# A nanobody against an Sm protein

Our target was the Sm protein from Parabasalia.

Target sequence: MSEKPMPQDYIRLSMEKRVKVKVQEGQELEGVLHAYDEHYNIILGDVLESIMGLDKNGKFIPVRQNQIDMLFVRGDRIVSIATI

Starting nanobody, numbered sequentially along the chain: QVQLQESGGGLVQAGGSLRLSCAASGSISSSNVMGWYRQAPGKEREFVAGIATGIYTKYADSVKGRFTISRDNAKNTVYLQMNSLKPEDTAVYYCAVNTGSMVDFKDINSAGYNYWGQGTQVTVSS

Backbone model:
């Protein structure tokens, strides 16, 4: 069992920078952090959304990718945020 | 359940202004994404403006500088102030809200948990 740092200081330091956001249920987001609030809801711009899944050989790959101009993400969906 | 009621549509001359209102009832929060969409005859519904967290806004390129979205959280009401109207702004305008956890401002249907008003007609004459 490993300890993961939760990224409170990453959020403040990441404003207007490109971040990778892992959300629940195997989705990954990459985009520019434009806003966050006291509940850690966030607004991302210029987003690459990757929906992750398993291929027929069992490999974890992006099974669908979408470009999203502006995305709202509720804080309770967020697993981690990291500046890239 | 969420119910949306639009008002403020009508006929206006080009260059004129209208203010649309959308009153929301039911279980919504100030952080939910709300927006305005429009559909002209024979065309697909398109994004006009969206608002989240009460103040963060996004506009379609065709309306930037002319339209302003705002929200009064105390009344659960979102507004669309439309200035410098053009005949190509003629459409049925729909209010929408998404109560989901991840919401694309331009495609409010994409996450599910979306609710729509009945629409209000805006007609801009030349």
């Amino acid at each position: 069992m490993s300890e993961k740092p939760m990224p409170q200081d990453y959020i403040r330091l990441s404003m207007e920078k490109r971040v990778k956001v892992k959300v629940q249920e195997g989705q990954e987001l990459e985009g520019v952090l434009h806003a966050y609030d006291e509940h850690y809801n966030i607004i991302l711009g210029d987003v690459l959304e990757s929906i992750m899944g398993l291929d027929k050989n069992g490999k974890f790959i992006p099974v669908r990718q979408n470009q999203i101009d502006m995305l709202f993400v509720r804080g309770d969906r967020i697993v981690s945020i990291a500046t890239i | 359940q969420v119910q949306l009621q639009e008002s403020g549509g009508g006929l206006v001359q080009a260059g004129g202004s209208l203010r649309l209102s959308c009153a929301a009832s039911g279980s919504i929060s100030s952080s939910n994404v709300m927006g305005w969409y429009r559909q002209a005859p024979g065309k697909e519904r398109e994004f006009v403006a969206g608002i989240a967290t009460g103040i963060y806004t996004k506009y379609a390129d065709s309306v930037k500088g002319r339209f302003t979205i705002s929200r009064d959280n105390a009344k659960n009401t979102v507004y669309l102030q439309m200035n410098s109207l053009k005949p190509e702004d003629t459409a049925v305008y729909y209010c929408a809200v998404n109560t989901g956890s991840m919401v694309d401002f331009k495609d409010i249907n994409s996450a599910g948990y979306n609710y729509w008003g009945q629409g209000t007609q805006v007609t801009v004459s030349s």

Every structure and binding change here came from a computational model, and none was measured.

## CDR3 and the target strand around F72

We began by putting G54S and F105L into the binder, and for predicted binding the pair was beneficial. CDR2 position 54 had no steady contact before or after. In CDR3, leucine kept phenylalanine's backbone hydrogen bond to target M70 and its packing against I43, M70, L71 and F72. Elsewhere, binder S30 and S31 gained hydrogen bonds to target H39 and N41. Perhaps the smaller side chain let the nanobody settle differently, but we could not divide the credit. This design became our reference, the best so far.

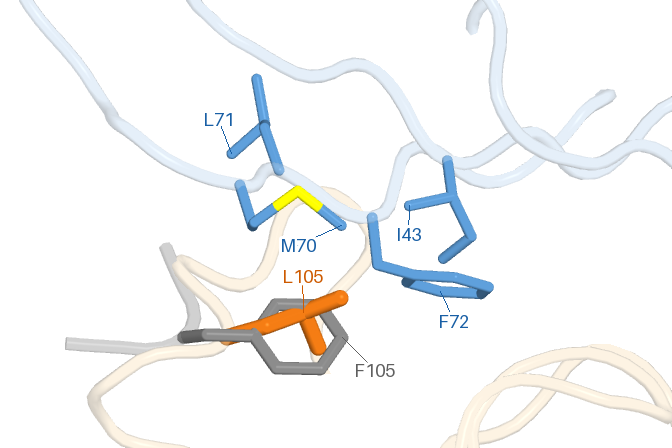
F105L beside target I43, M70, L71 and F72, with the old side chain gray, the new one orange and target residues blue. Here and below, any dashes link polar atoms that lie close in one sampled model; the discussion ignores those that don't recur across predictions.

Applied to this reference, N32W with L105Y was predicted to be highly detrimental. Binder N32, in CDR1, had only grazed target R74, while L105 had rested on a hydrophobic patch. The model could not place the variant reliably, so crowding by either aromatic ring remained a guess.

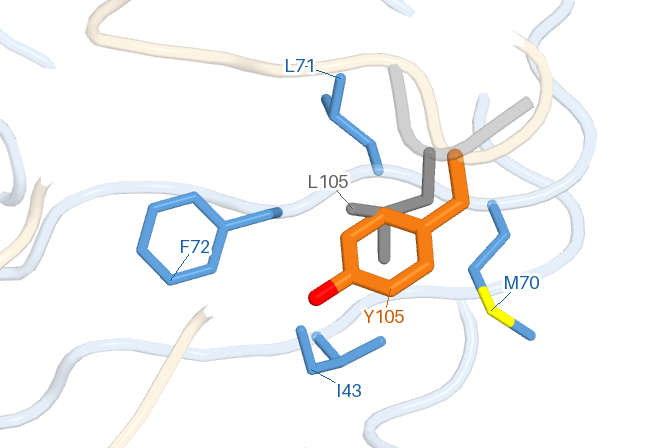
L105Y with target I43, M70, L71 and F72.

V33I and V103G together shifted modelled binding sharply downward. At CDR1 position 33, isoleucine still leaned on target F72. Glycine at 103 kept the backbone hydrogen bond to F72 but gave up valine's packing there. Glycine also loosens a loop, which may have added to the cost.

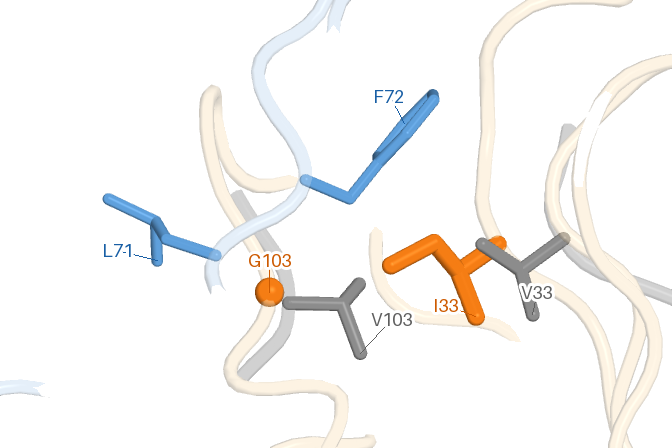
V103G and V33I near target L71 and F72.

The next variant, M102L with D104T, was expected to bind far less strongly than the reference. Leucine retained target L71 and V73 but lost L29, and threonine only brushed I68, where aspartate had packed. Either loss could have mattered.

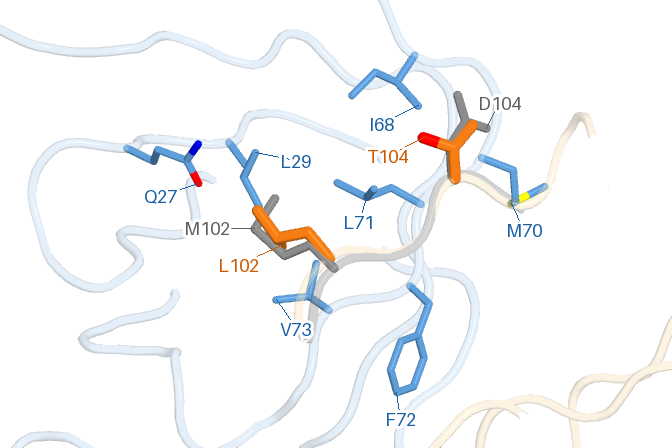
M102L and D104T among target L29, I68, L71 and V73.

## CDR1 and the target around N41

For computed binding, S31N alone was beneficial. Asparagine preserved serine's hydrogen bond to target N41 and added packing against H39, while binder S30 gained a backbone hydrogen bond to N41. The longer polar side chain apparently suited this polar edge, even though binder S101 lost a hydrogen bond to target R77. We carried N31 forward.

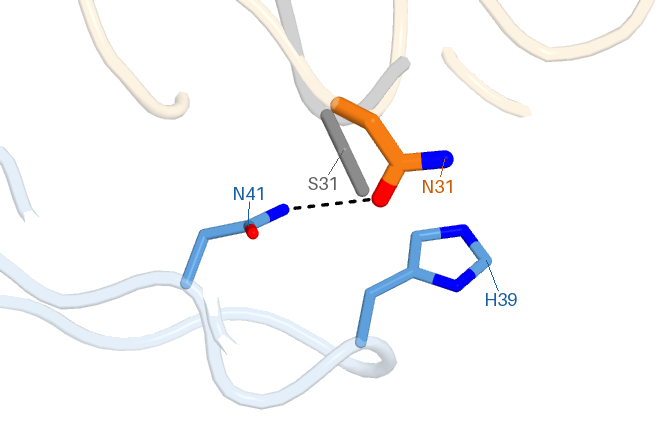
S31N beside target H39 and N41.

## Along the strand from I68 to R74

V33Y with V103F was predicted to be very damaging. Phenylalanine maintained valine's contacts with target F72, but tyrosine at 33 hardly reached that ring, and CDR1's hydrogen bonds to target N41 disappeared. The extra bulk may have pushed the neighboring loops out of position.

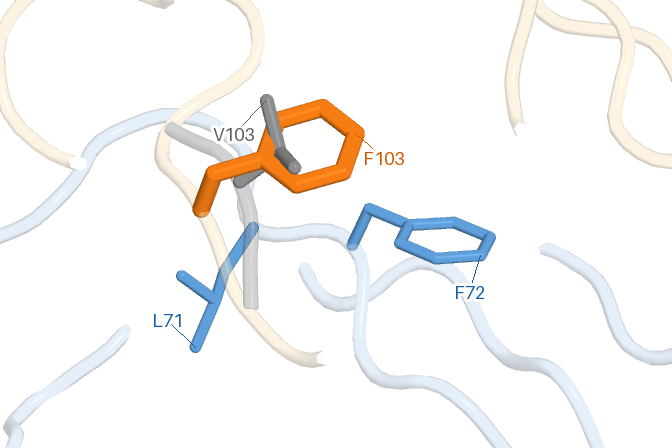
V103F next to target L71 and F72.

V103W and K106I, placed in the reference, also moved predicted binding steeply downward. Binder V103 had bonded to and packed against target F72, whereas K106 had no lasting partner. No trustworthy pose emerged, so we could only suspect that tryptophan was too large.

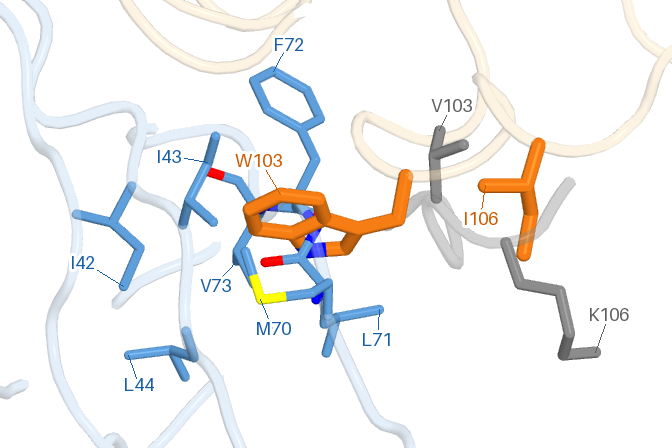
V103W and K106I, laid onto the reference's pose, near target I43, M70, L71 and F72.

With S101Q and D104W, the variant was modelled to bind much more weakly. Glutamine kept the backbone hydrogen bond to target R74 and added a hydrogen bond to R77. Tryptophan extended the packing at 104 from I68 to L71. However, position 101 stopped packing against R74, and binder T99 lost its backbone hydrogen bond to that residue, so the larger side chains may have disturbed the loop.

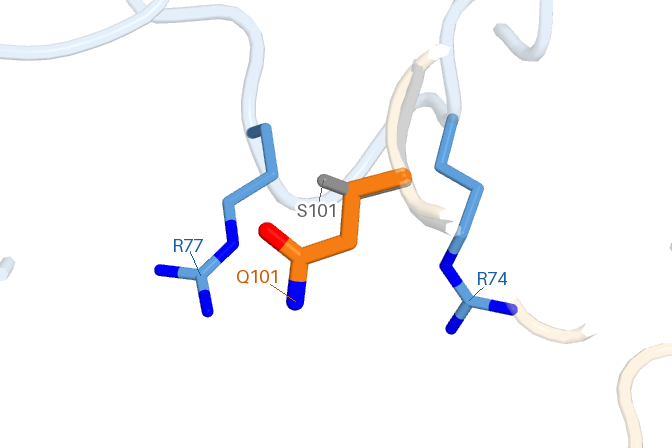
S101Q with target R74 and R77.

At the same positions, S101A with D104R was beneficial for predicted binding. Alanine held the backbone bond to target R74 and the packing on R77, and arginine lay against I68 as aspartate had. Binder N31 traded its H39 contact for packing on N41 and R74, and binder T53 gained a hydrogen bond to target D37. Evidently position 101 could do without a hydroxyl. Both swaps entered the reference.

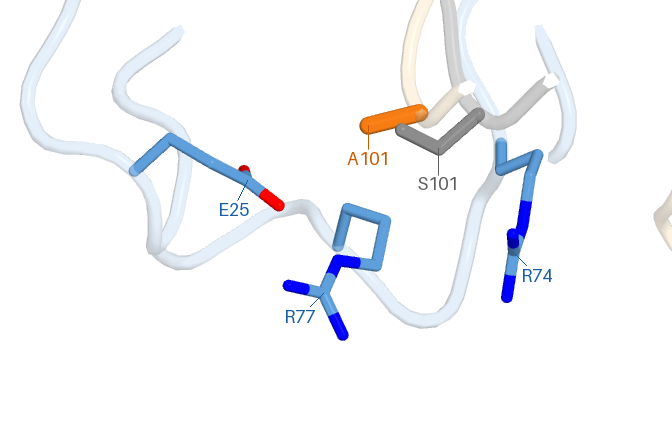
S101A near target E25, R74 and R77.

Applied to that design, S54D with V103Y was predicted to be strongly detrimental. Binder S54 had lightly touched target D37, and aspartate made no stable contact, possibly because like charges repel. Tyrosine kept the backbone bond to F72 and packed against it, but binder I55 lost its own F72 contact. Again, an aromatic at 103 came with disruption nearby.

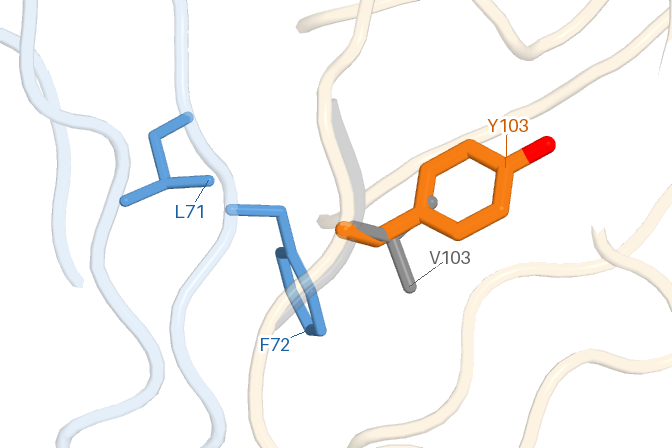
V103Y beside target L71 and F72.

R104S on its own shifted computed binding unfavorably. Arginine had packed on target I68, while serine merely skimmed I68, M70 and L71, much as threonine had. That suggested the packing against I68 was worth keeping.

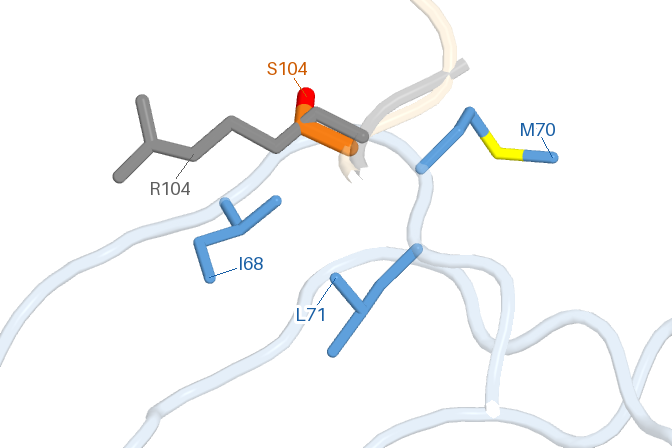
R104S with target I68, M70 and L71.

## The target's R74 loop and its surroundings

The variant carrying N32D and A101S was expected to bind less strongly than the reference. Aspartate turned a glancing contact with target R74 into a salt bridge, and serine added a hydrogen bond to E25 while keeping alanine's contacts. The contacts did not explain the decline, although polar groups do pay a price for leaving water.

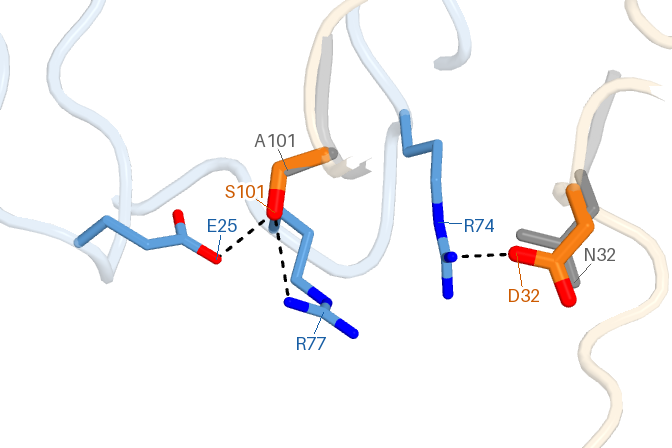
A101S and N32D near target E25, R74 and R77.

For modelled binding, S29G with Y56D was severely detrimental. Both original residues had been marginal, with binder S29 grazing target R74 and D76, and binder Y56 grazing I43. The variant had no dependable pose. Added flexibility in CDR1, or a charge near hydrophobic I43, might have been responsible.

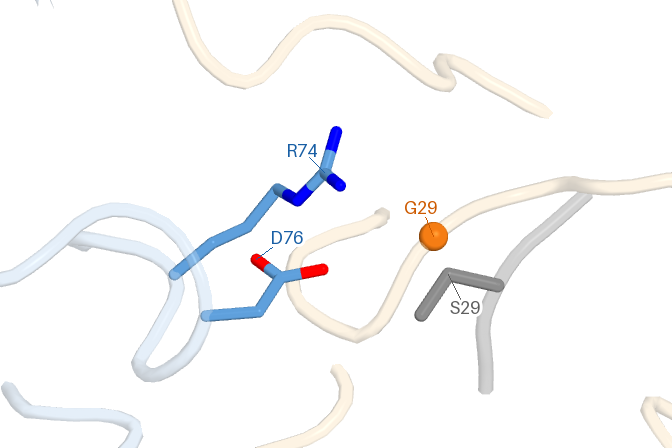
S29G, laid onto the reference's pose, near target R74 and D76.

## The hydrophobic surface from L29 to I43

V103I alone was predicted to be neutral. Like valine, isoleucine made the backbone hydrogen bond to target F72. Both are β-branched and suit an extended backbone, which probably explained the tolerance. We kept valine.

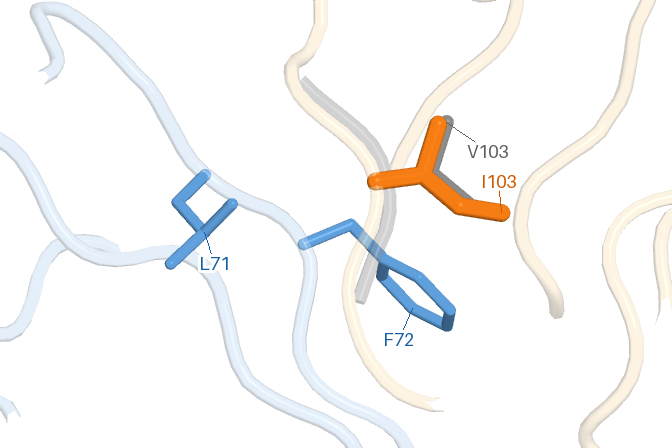
V103I beside target L71 and F72.

M102L, this time by itself, left predicted binding about where it was. Leucine reproduced methionine's packing against target Q27, L29, L71 and V73. That cast suspicion on D104T in the earlier pair, although the reference had since changed. Methionine stayed.

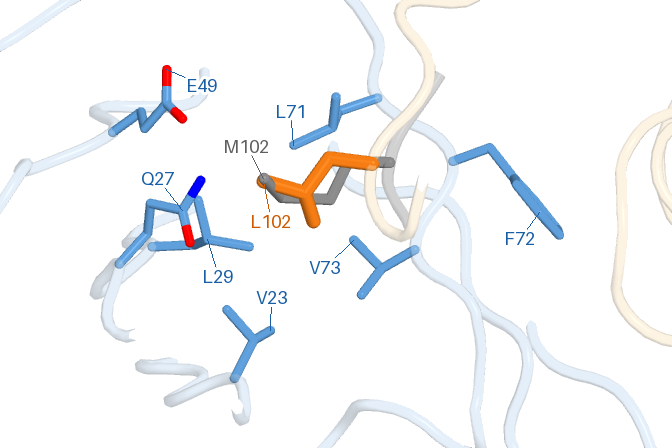
M102L among target Q27, L29, L71 and V73.

With V33I and L105F, the variant was computed to bind far less strongly. Isoleucine still met target F72, and phenylalanine retained M70 but lost I43. The hydrogen bonds from binder N31 to target N41 and from binder T53 to target D37 also vanished. This echoed step one in reverse, but V33I had now appeared in two large declines, so we could not single out phenylalanine.

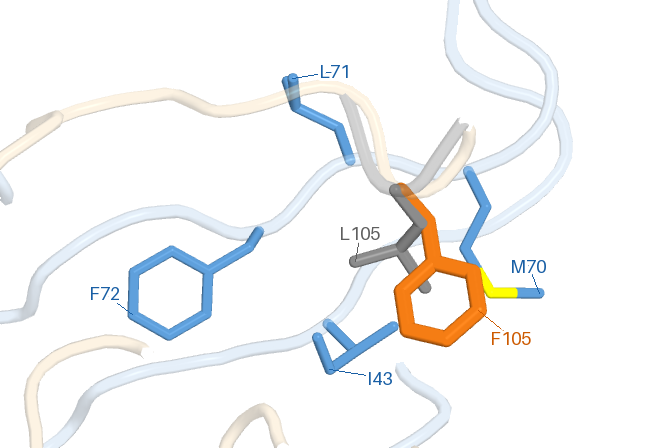
L105F with target I43, M70, L71 and F72.

## The polar contacts at D37 and R74

For predicted binding, N32D with T53G was neutral. Aspartate again formed a salt bridge with target R74. In CDR2, glycine gave up threonine's hydrogen bond to D37 and most of its packing on N41 and F72, while binder S54 picked up a backbone hydrogen bond to D37. Gains and losses may have cancelled, and the reference stood.

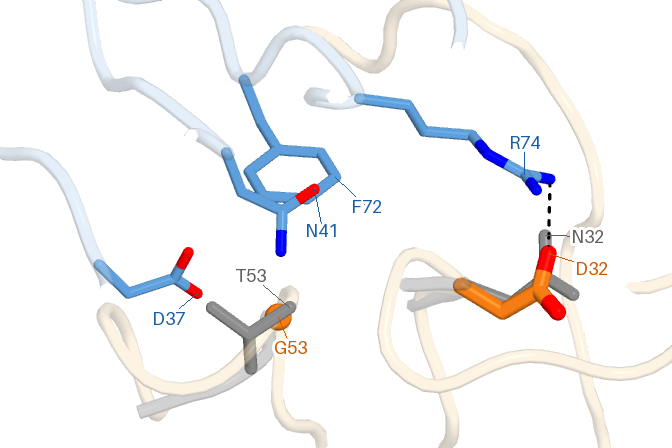
T53G and N32D near target D37, N41, F72 and R74.

Applied to the reference, T99L was likewise predicted to be neutral. This CDR3 position held target R74 through a backbone hydrogen bond before and after, so its side chain seemed to matter little. We retained threonine.

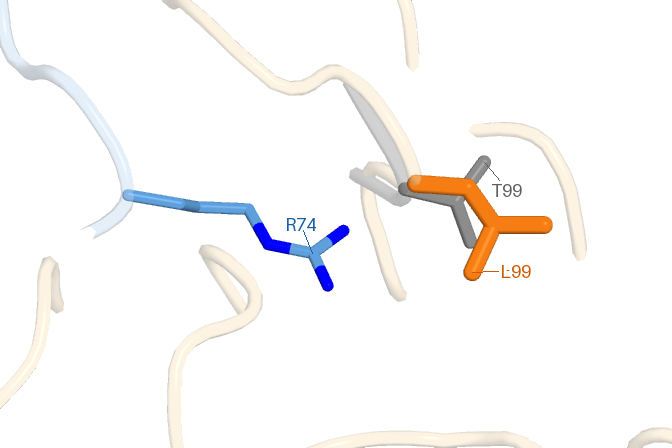
T99L beside target R74.

## The whole interface

The best design came from step nine and carried S31N, G54S, S101A, D104R and F105L. Its interface was modelled with confidence, and its predicted binding was far better than the starting nanobody's.

Its sequence was: QVQLQESGGGLVQAGGSLRLSCAASGSISSNNVMGWYRQAPGKEREFVAGIATSIYTKYADSVKGRFTISRDNAKNTVYLQMNSLKPEDTAVYYCAVNTGAMVRLKDINSAGYNYWGQGTQVTVSS

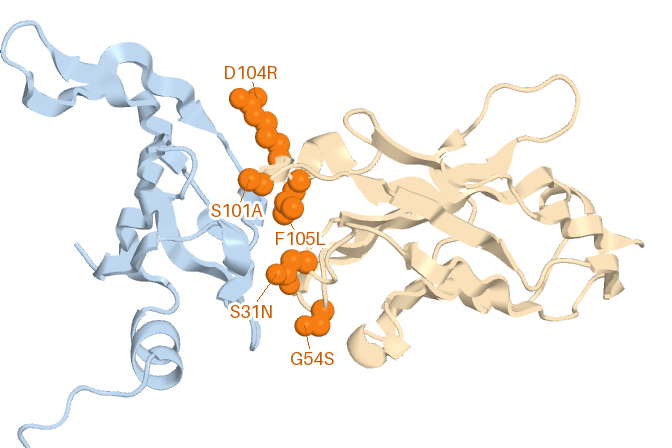
The whole complex, with the target pale blue, the binder pale orange and the side chains that differ from the start as orange spheres.

So what did this target want? The predictions favored a CDR3 lying along its strand, with backbone hydrogen bonds from binder 101, 103 and 105 to target R74, F72 and M70. The preferred side chains were alanine at 101, methionine or leucine at 102, valine or isoleucine at 103, arginine at 104 to reach I68, and leucine at 105. Around them, binder V33, A52 and I55 enclosed target F72, while N31 and T53 bonded to target N41 and D37, though T53 was replaceable alongside N32D.

The predictions argued against serine at 104 and, less directly because the swaps came in pairs, against glycine or aromatics at 103, aromatics at 105 and anything larger than valine at 33. Above all, they favored a close fit along the strand, and an extra salt bridge or hydrogen bond was no guarantee of a gain.